Designing a minibinder for a Mycena ricin B lectin domain

The binder covers a patch of the ricin B lectin domain-containing protein from Mycena that comprises a C-terminal strand, the lysine just beyond it, a neighbouring strand and a proline-rich loop.

Target sequence: MAEPIYENGPEGESPIFKGFTPLPPGTYTIWSQKYQGIVVDIAGAQPNGIIQGFSSNNTIAQKWTLTAQGEGEGEYVTWEAVPLKAYIYNRDNIWGGAIVGNFPVGSTWQVNMLSPTTATIGVKGSNLLWTLTSGSPGTPIVLQNANGDPNQVWTFTQAK

Starting binder, 64 residues: SIEEIVKSYGFEFISQKLEEKDGILFLEVTQRAKSGKEFANKAEAETEEDLKELLKEYMDYISQ

In silico complex, binder last:
């Protein structure tokens, strides 16, 4: 068992995350690690729609522009479906709470890389993570405490 | 080529995987950083030229 050097304190934040390159700014399709073919989608392509898991369909409702909210590192970010003017927004900030489209205000989300290709996405300074509880298209993405399950793990594909 | 782009930034090219679905190309490039760490990135686009542009943007970012 290798013991990393801790920079941010004990047990909740592995120094391994600091060894992975943050996501560059750009536009992405965000894929569920657990449910093959399921992506982050805004329901009905509406600016204030529920953010949900949905079958990949290469539409503007599924392409999310990442903008860094700090010193150029992609750990703290906003996500916007630019043509829709819909930022992903933390409406309720509570366990089980929905996340939704909103404009012109978006939430800052914390992207923590777990590997070169996978990450969690969550509320800054909180244990609440984007969680998809089913692979059925149309399932809302909700906030839940970190649980170690791949239903809180995402992978990213750069998109035009 | 994808391999030439990766190598031009001083990284080691390991492999690529290119697939097409519904007119969209999906590219995964596996490479090794100068530190020795193996990693991959993924991109999607309608053309190979767009995939190469996306790869160059990615490589520019990680080479800073």
């Amino acid at each position: 068992m290798a013991e990393p050097i801790y920079e941010n304190g004990p047990e909740g934040e592995s120094p391994i995350f600091k060894g992975f390159t943050p996501l560059p700014p750009g536009t992405y399709t965000i894929w569920s690690q657990k449910y093959q073919g399921i992506v982050v989608d805004i329901a009905g392509a509406q600016p204030n729609g529920i953010i949900q898991g949905f079958s990949s369909n290469n539409t503007i409702a599924q392409k999310w522009t990442l903008t860094a909210q700090g010193e150029g590192e992609g750990e703290y970010v906003t996500w916007e479906a630019v043509p829709l003017k819909a930022y992903i927004y933390n409406r309720d900030n509570i366990w089980g709470g929905a996340i939704v489209g909103n404009f012109p205000v978006g939430s800052t989300w914390q992207v923590n890389m777990l590997s070169p290709t996978t990450a969690t996405i969550g509320v800054k300074g909180s244990n609440l993570l984007w969680t998809l509880t089913s692979g059925s298209p149309g399932t809302p993405i909700v906030l839940q405490n970190a649980n170690g399950d791949p239903n809180q793990v995402w992978t990213f594909t750069q998109a035009k | 080529s994808i391999e030439e782009i990766v190598k031009s930034y001083g990284f080691e090219f390991i492999s690529q995987k290119l697939e097409e679905k519904d007119g969209i190309l999906f590219l995964e490039v596996t490479q090794r950083a100068k530190s020795g760490k193996e990693f991959a990135n993924k991109a999607e686009a309608e053309t190979e030229e767009d995939l190469k542009e996306l790869l160059k943007e990615y490589m520019d970012y990680i080479s800073q």

The binder's third strand pairs with target Gln158, while its second helix reaches from target Lys160 to the loop around Pro24. All structures and binding effects here are computed, not measured. Each mutant is made from and compared with the working design, the best binder so far.

1. Q: Binder Lys42, in the third strand, lies against target Thr157 and shares a backbone hydrogen bond with Gln158. What does Lys42Gly do? A: Predicted binding is greatly reduced, and no reliable bound structure emerges. Glycine removes the side chain and adds flexibility, which probably undermines the strand pairing.

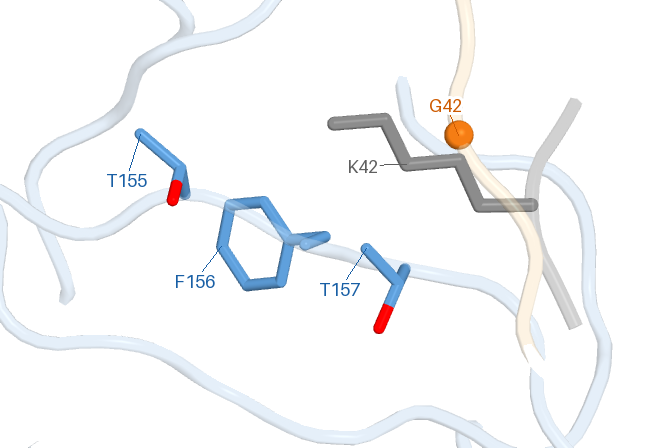
Lys42Gly is shown with the old side chain gray, the new residue orange and target Thr155, Phe156 and Thr157 blue. These views use one predicted model apiece and draw its polar contacts as dashes; only those that persist from model to model count as bonds in the text.

2. Q: Binder Phe26, in the second strand, rests on target Trp31, and Ala43, in the third, grazes target Thr157 and Gln158. What follows from Phe26Ile with Ala43Glu? A: A large predicted loss, with no dependable placement on the target. Lost aromatic packing or a new charge beside the paired strands could be responsible.

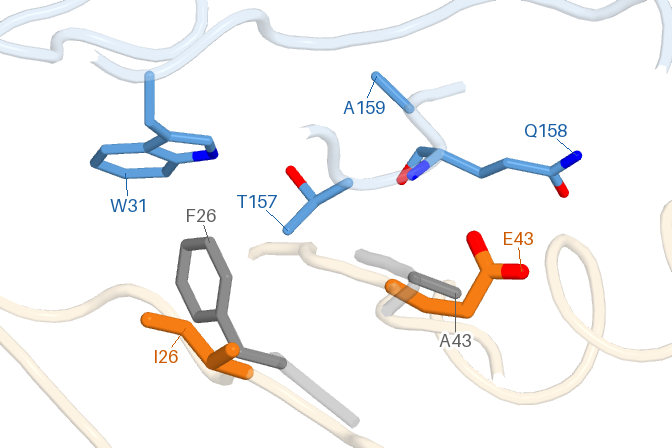
Phe26Ile and Ala43Glu appear with target Trp31, Thr157 and Gln158.

3. Q: Binder Glu44, in the third strand, hydrogen-bonds to target Thr29, contacts Thr157 and Ala159, and pairs with the Gln158 backbone. How does Glu44Phe fare? A: Predicted binding falls sharply, and the complex is uncertain. Phenylalanine cannot supply the side-chain hydrogen bond and probably suits this polar spot poorly.

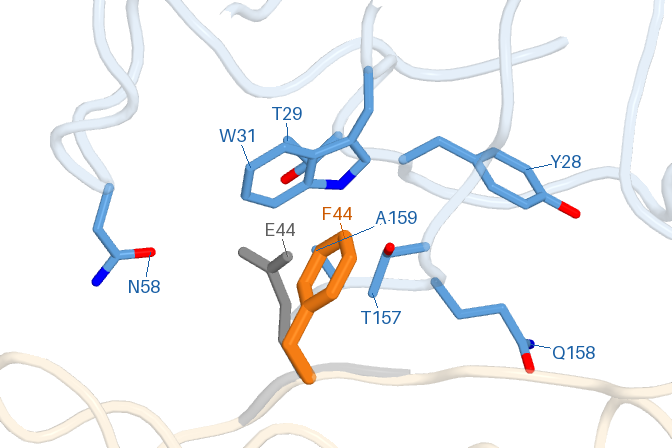
Glu44Phe is overlaid on the earlier pose near target Thr29, Thr157 and Ala159.

4. Q: Binder Glu53, in the second helix, forms a salt bridge with target Lys160. What happens with Glu53Lys? A: The predicted loss is large, with no convincing bound arrangement. Reversing the charge likely turns attraction into repulsion.

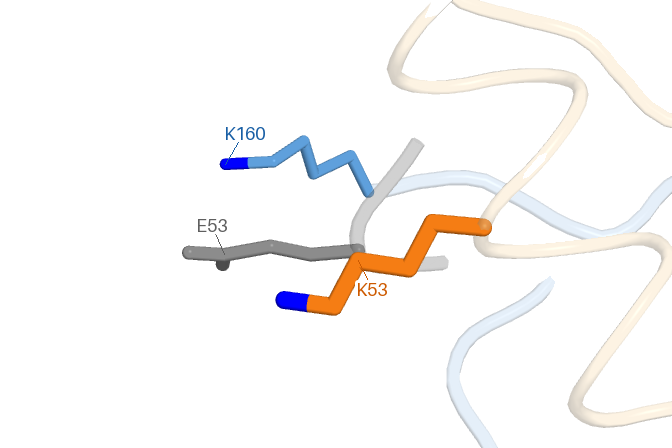
Glu53Lys is shown beside target Lys160.

5. Q: Binder Tyr61, in the second helix, lies against target Thr21, Leu23, Pro24 and Pro25. What does Tyr61Trp do? A: Predicted binding is improved, and this mutant becomes the working design. Trp61 contacts target Leu23, Pro24 and Pro25 and hydrogen-bonds to the Pro22 backbone. Its broad ring and NH donor plausibly suit a loop of prolines and exposed carbonyls. Binder Glu44 also gains a salt bridge with target Lys63 and a backbone hydrogen bond with Lys160.

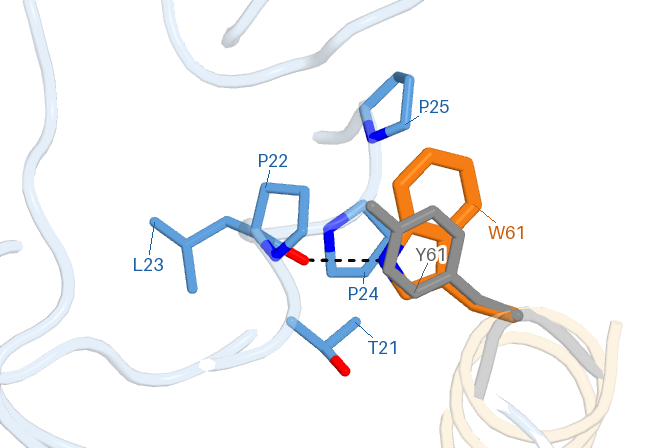
Tyr61Trp appears with target Thr21 through Pro25, the old binder overlaid on the new pose.

6. Q: Binder Glu57, in the second helix, only brushes target Lys160. What comes of Glu57Ala? A: A large predicted loss, leaving the binder's position unsettled. So slight a contact does not explain this, though less negative charge near the lysine may matter.

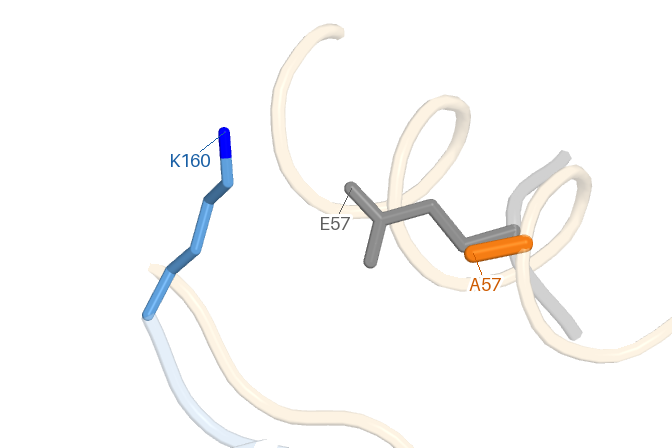
Glu57Ala is shown near target Lys160.

7. Q: Binder Tyr58, in the same helix, lightly touches target Pro10, Pro24 and Gln158. How does Tyr58Lys fare? A: Predicted binding is much reduced, and no reliable complex results. The ring may support the helix beside the prolines in a way that a flexible, charged chain cannot.

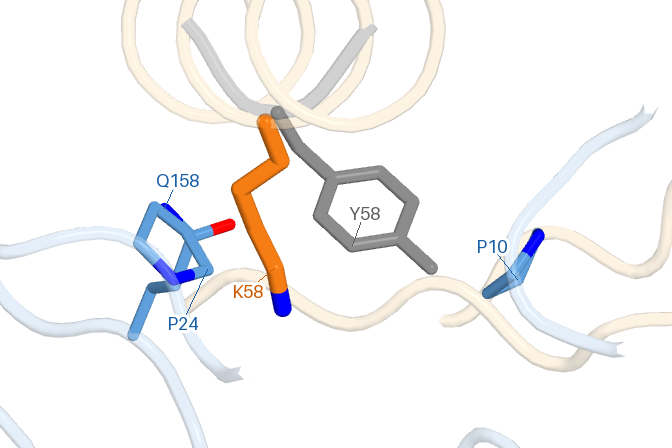
Tyr58Lys is overlaid on the earlier pose near target Pro10, Pro24 and Gln158.

8. Q: Binder Phe26 now grazes target Trp31, while binder Lys42 still meets target Thr157 and Gln158. What do Phe26Tyr and Lys42Gln do together? A: They reduce predicted binding. Tyr26 brushes target Asn58, and Gln42 keeps the lysine's contacts while adding a hydrogen bond to target Thr157. These contacts offer no clear reason for the loss.

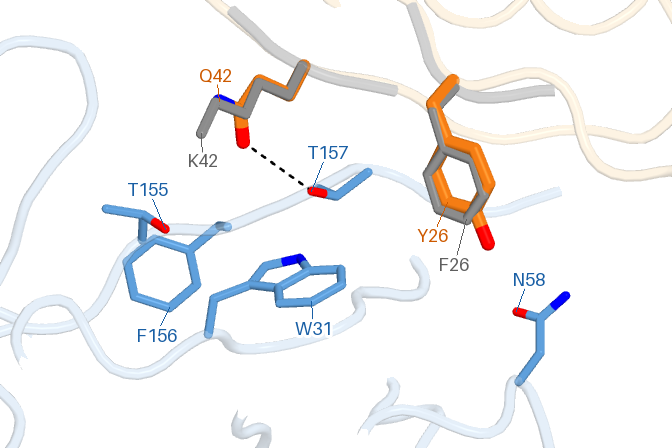
Phe26Tyr and Lys42Gln appear with target Trp31, Asn58 and Thr157.

9. Q: Binder Ala33, in the second strand, skims target Gly9, and Leu54, in the second helix, sits against target Gln158, Ala159 and Lys160. What follows from Ala33Ser with Leu54Glu? A: Predicted binding drops steeply, with no settled docking. Putting a charge where leucine packs is a plausible cause, but neither replacement is tested alone.

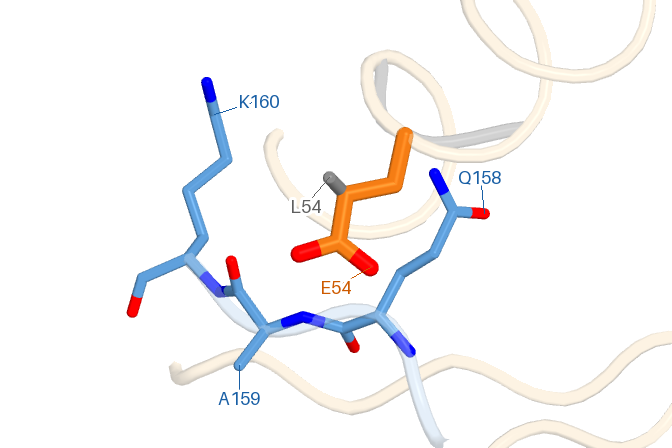
Leu54Glu is overlaid on the earlier pose beside target Gln158, Ala159 and Lys160.

10. Q: Binder Tyr58 makes glancing contact with target Pro10, Pro24 and Gln158. What does Tyr58Asn do? A: It brings a large predicted loss and an uncertain complex. Together with the lysine result, this suggests that the ring's bulk matters more than its light contacts imply.

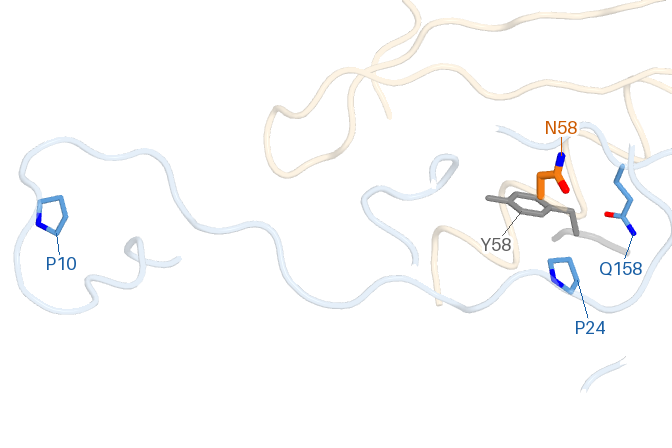
Tyr58Asn is shown with target Pro10, Pro24 and Gln158.

11. Q: Binder Phe26 lightly touches target Trp31. What happens with Phe26Tyr alone? A: Predicted binding is essentially unchanged, and the working design keeps phenylalanine. Tyr26 grazes target Asn58. The hydroxyl seems tolerated, so the loss in mutant 8 probably comes from Lys42Gln or from the combination.

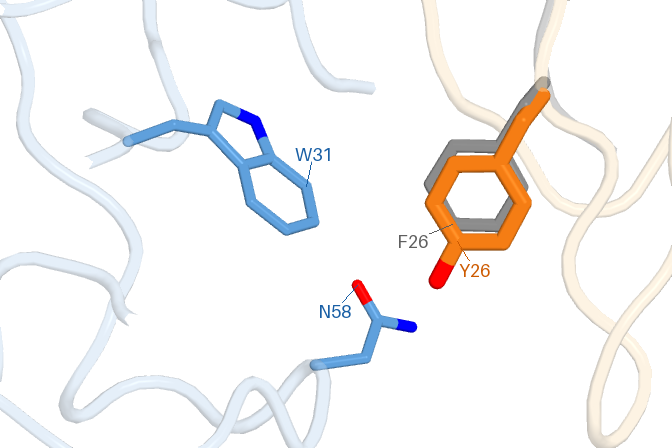
Phe26Tyr appears with target Trp31 and Asn58.

12. Q: Binder Glu44 forms a salt bridge with target Lys63 and bonds to Thr29 and the C-terminal backbone, while binder Glu53 bridges to target Lys160. How does Glu44Gln with Glu53Gln fare? A: The predicted loss is large, with no trustworthy placement. Glutamine keeps roughly the same shape without the charge, suggesting that at least one salt bridge is important.

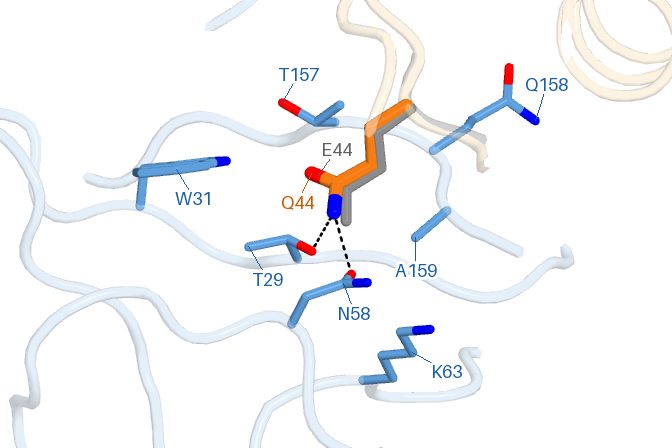
Glu44Gln is shown with target Thr29, Lys63 and Thr157 through Ala159.

13. Q: Binder Ala43 just reaches target Thr157 and Gln158. What comes of Ala43Leu? A: Predicted binding is greatly reduced. Leu43 makes the same faint contacts, which leaves the loss unexplained. Its bulk may disturb the binder's own packing.

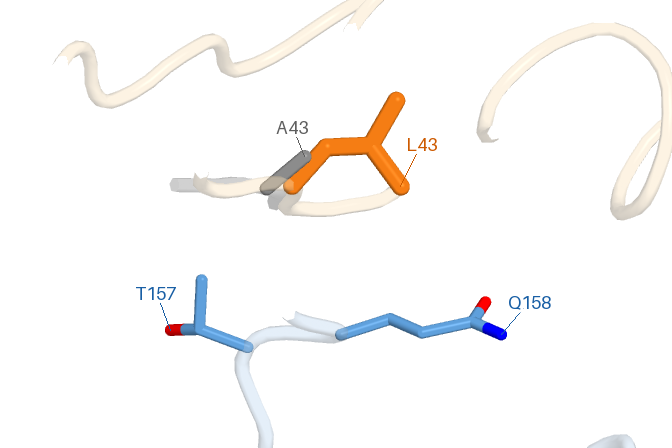
Ala43Leu appears beside target Thr157 and Gln158.

14. Q: Binder Phe26 brushes target Trp31, and binder Leu54 rests on target Gln158 through Lys160. What do Phe26Trp and Leu54Lys do? A: They give a large predicted loss and no dependable complex. Both mutants with a charge at position 54 fare poorly, hinting at a need for nonpolar packing, though the larger Trp26 could contribute here.

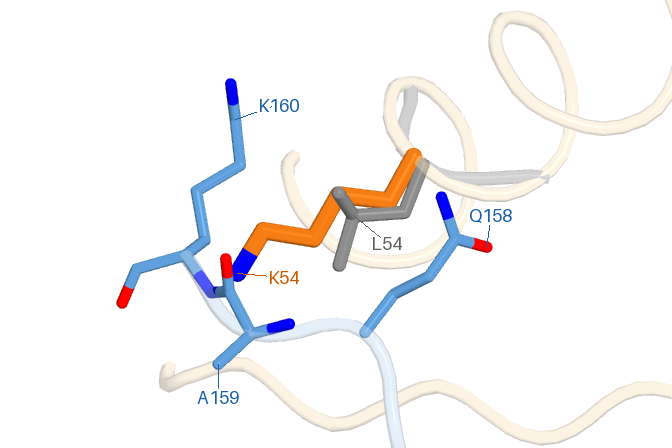
Leu54Lys is overlaid on the earlier pose beside target Gln158, Ala159 and Lys160.

15. Q: Binder Lys37, in the third strand, has no consistent partner on the target. What follows from Lys37Arg? A: Predicted binding is reduced. The binder shifts, Arg37 meets target Asn8, and binder Trp61 gains contact with target Thr21. The added contacts do not explain the loss, though the shifted fit may be poorer overall.

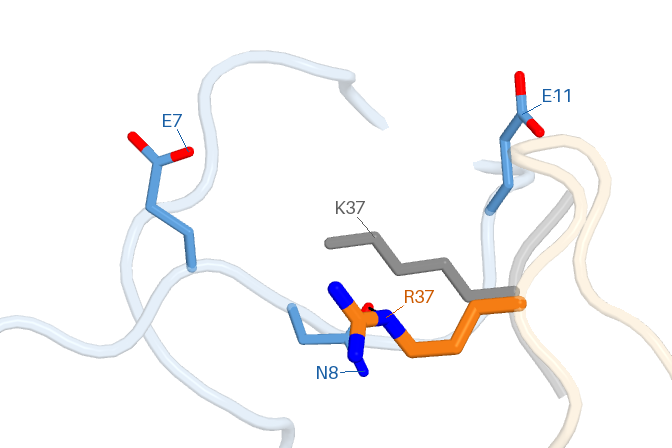
Lys37Arg is shown with target Glu7, Asn8 and Glu11.

16. Q: Binder Phe39, in the third strand, lies on target Pro116, and binder Lys42 contacts target Thr157 and the Gln158 backbone. How does Phe39Tyr with Lys42Gln fare? A: A predicted gain makes this the working design. The binder shifts, placing Tyr39 against target Thr21. Gln42 contacts target Thr117 and Thr157, hydrogen-bonds to Thr155 and the Phe156 backbone, and keeps the Gln158 pairing. Binder Glu44 loses its backbone bond to target Lys160. Since Lys42Gln also appears in mutant 8, any benefit from it may depend on Tyr39 or the shift, and neither replacement can take sole credit.

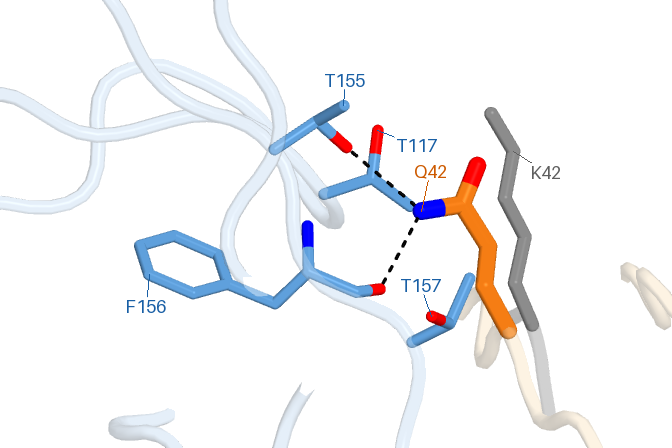
Lys42Gln appears with target Thr117, Thr155, Phe156 and Thr157.

The best design overall is mutant 16, carrying Phe39Tyr, Lys42Gln and Tyr61Trp. Its predicted binding is greatly improved over the start, and its interface is modelled with confidence.

Final sequence: SIEEIVKSYGFEFISQKLEEKDGILFLEVTQRAKSGKEYANQAEAETEEDLKELLKEYMDWISQ

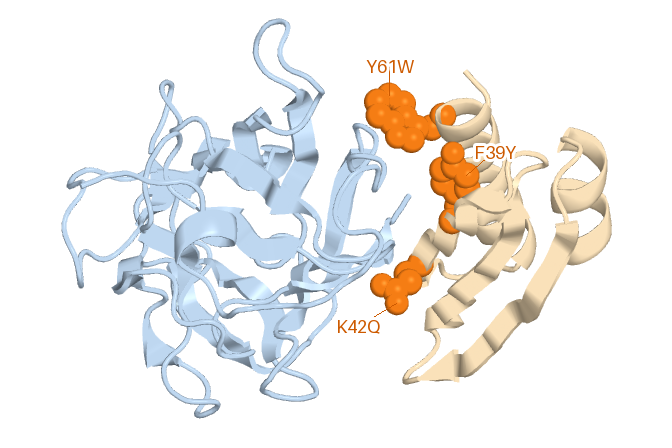
The final complex shows the target pale blue, the binder pale orange and side chains that differ from the start as orange spheres.

The predictions favor a binder strand that pairs with target Gln158 through positions 42 and 44. Position 42 suits a long polar side chain, either lysine or, alongside Tyr39, glutamine. Position 43 is best left as alanine, and Glu44 serves target Thr29 and Lys63. Around target Lys160, they favor binder Glu53 and Glu57 for salt bridges and Leu54 for nonpolar packing. The proline-rich loop suits aromatic rings, with binder Trp61 supported by Tyr58 and Tyr39. At the edges, binder Phe26 meets target Trp31, with tyrosine tolerated, and binder Lys37 bonds to the target Gly19 backbone.

The predictions argue against glycine at binder position 42, bulk at 43, arginine at 37, removing the acids at 44, 53 or 57, and trading the ring at 58 for lysine or asparagine. Less certainly, they also disfavor a charge at 54.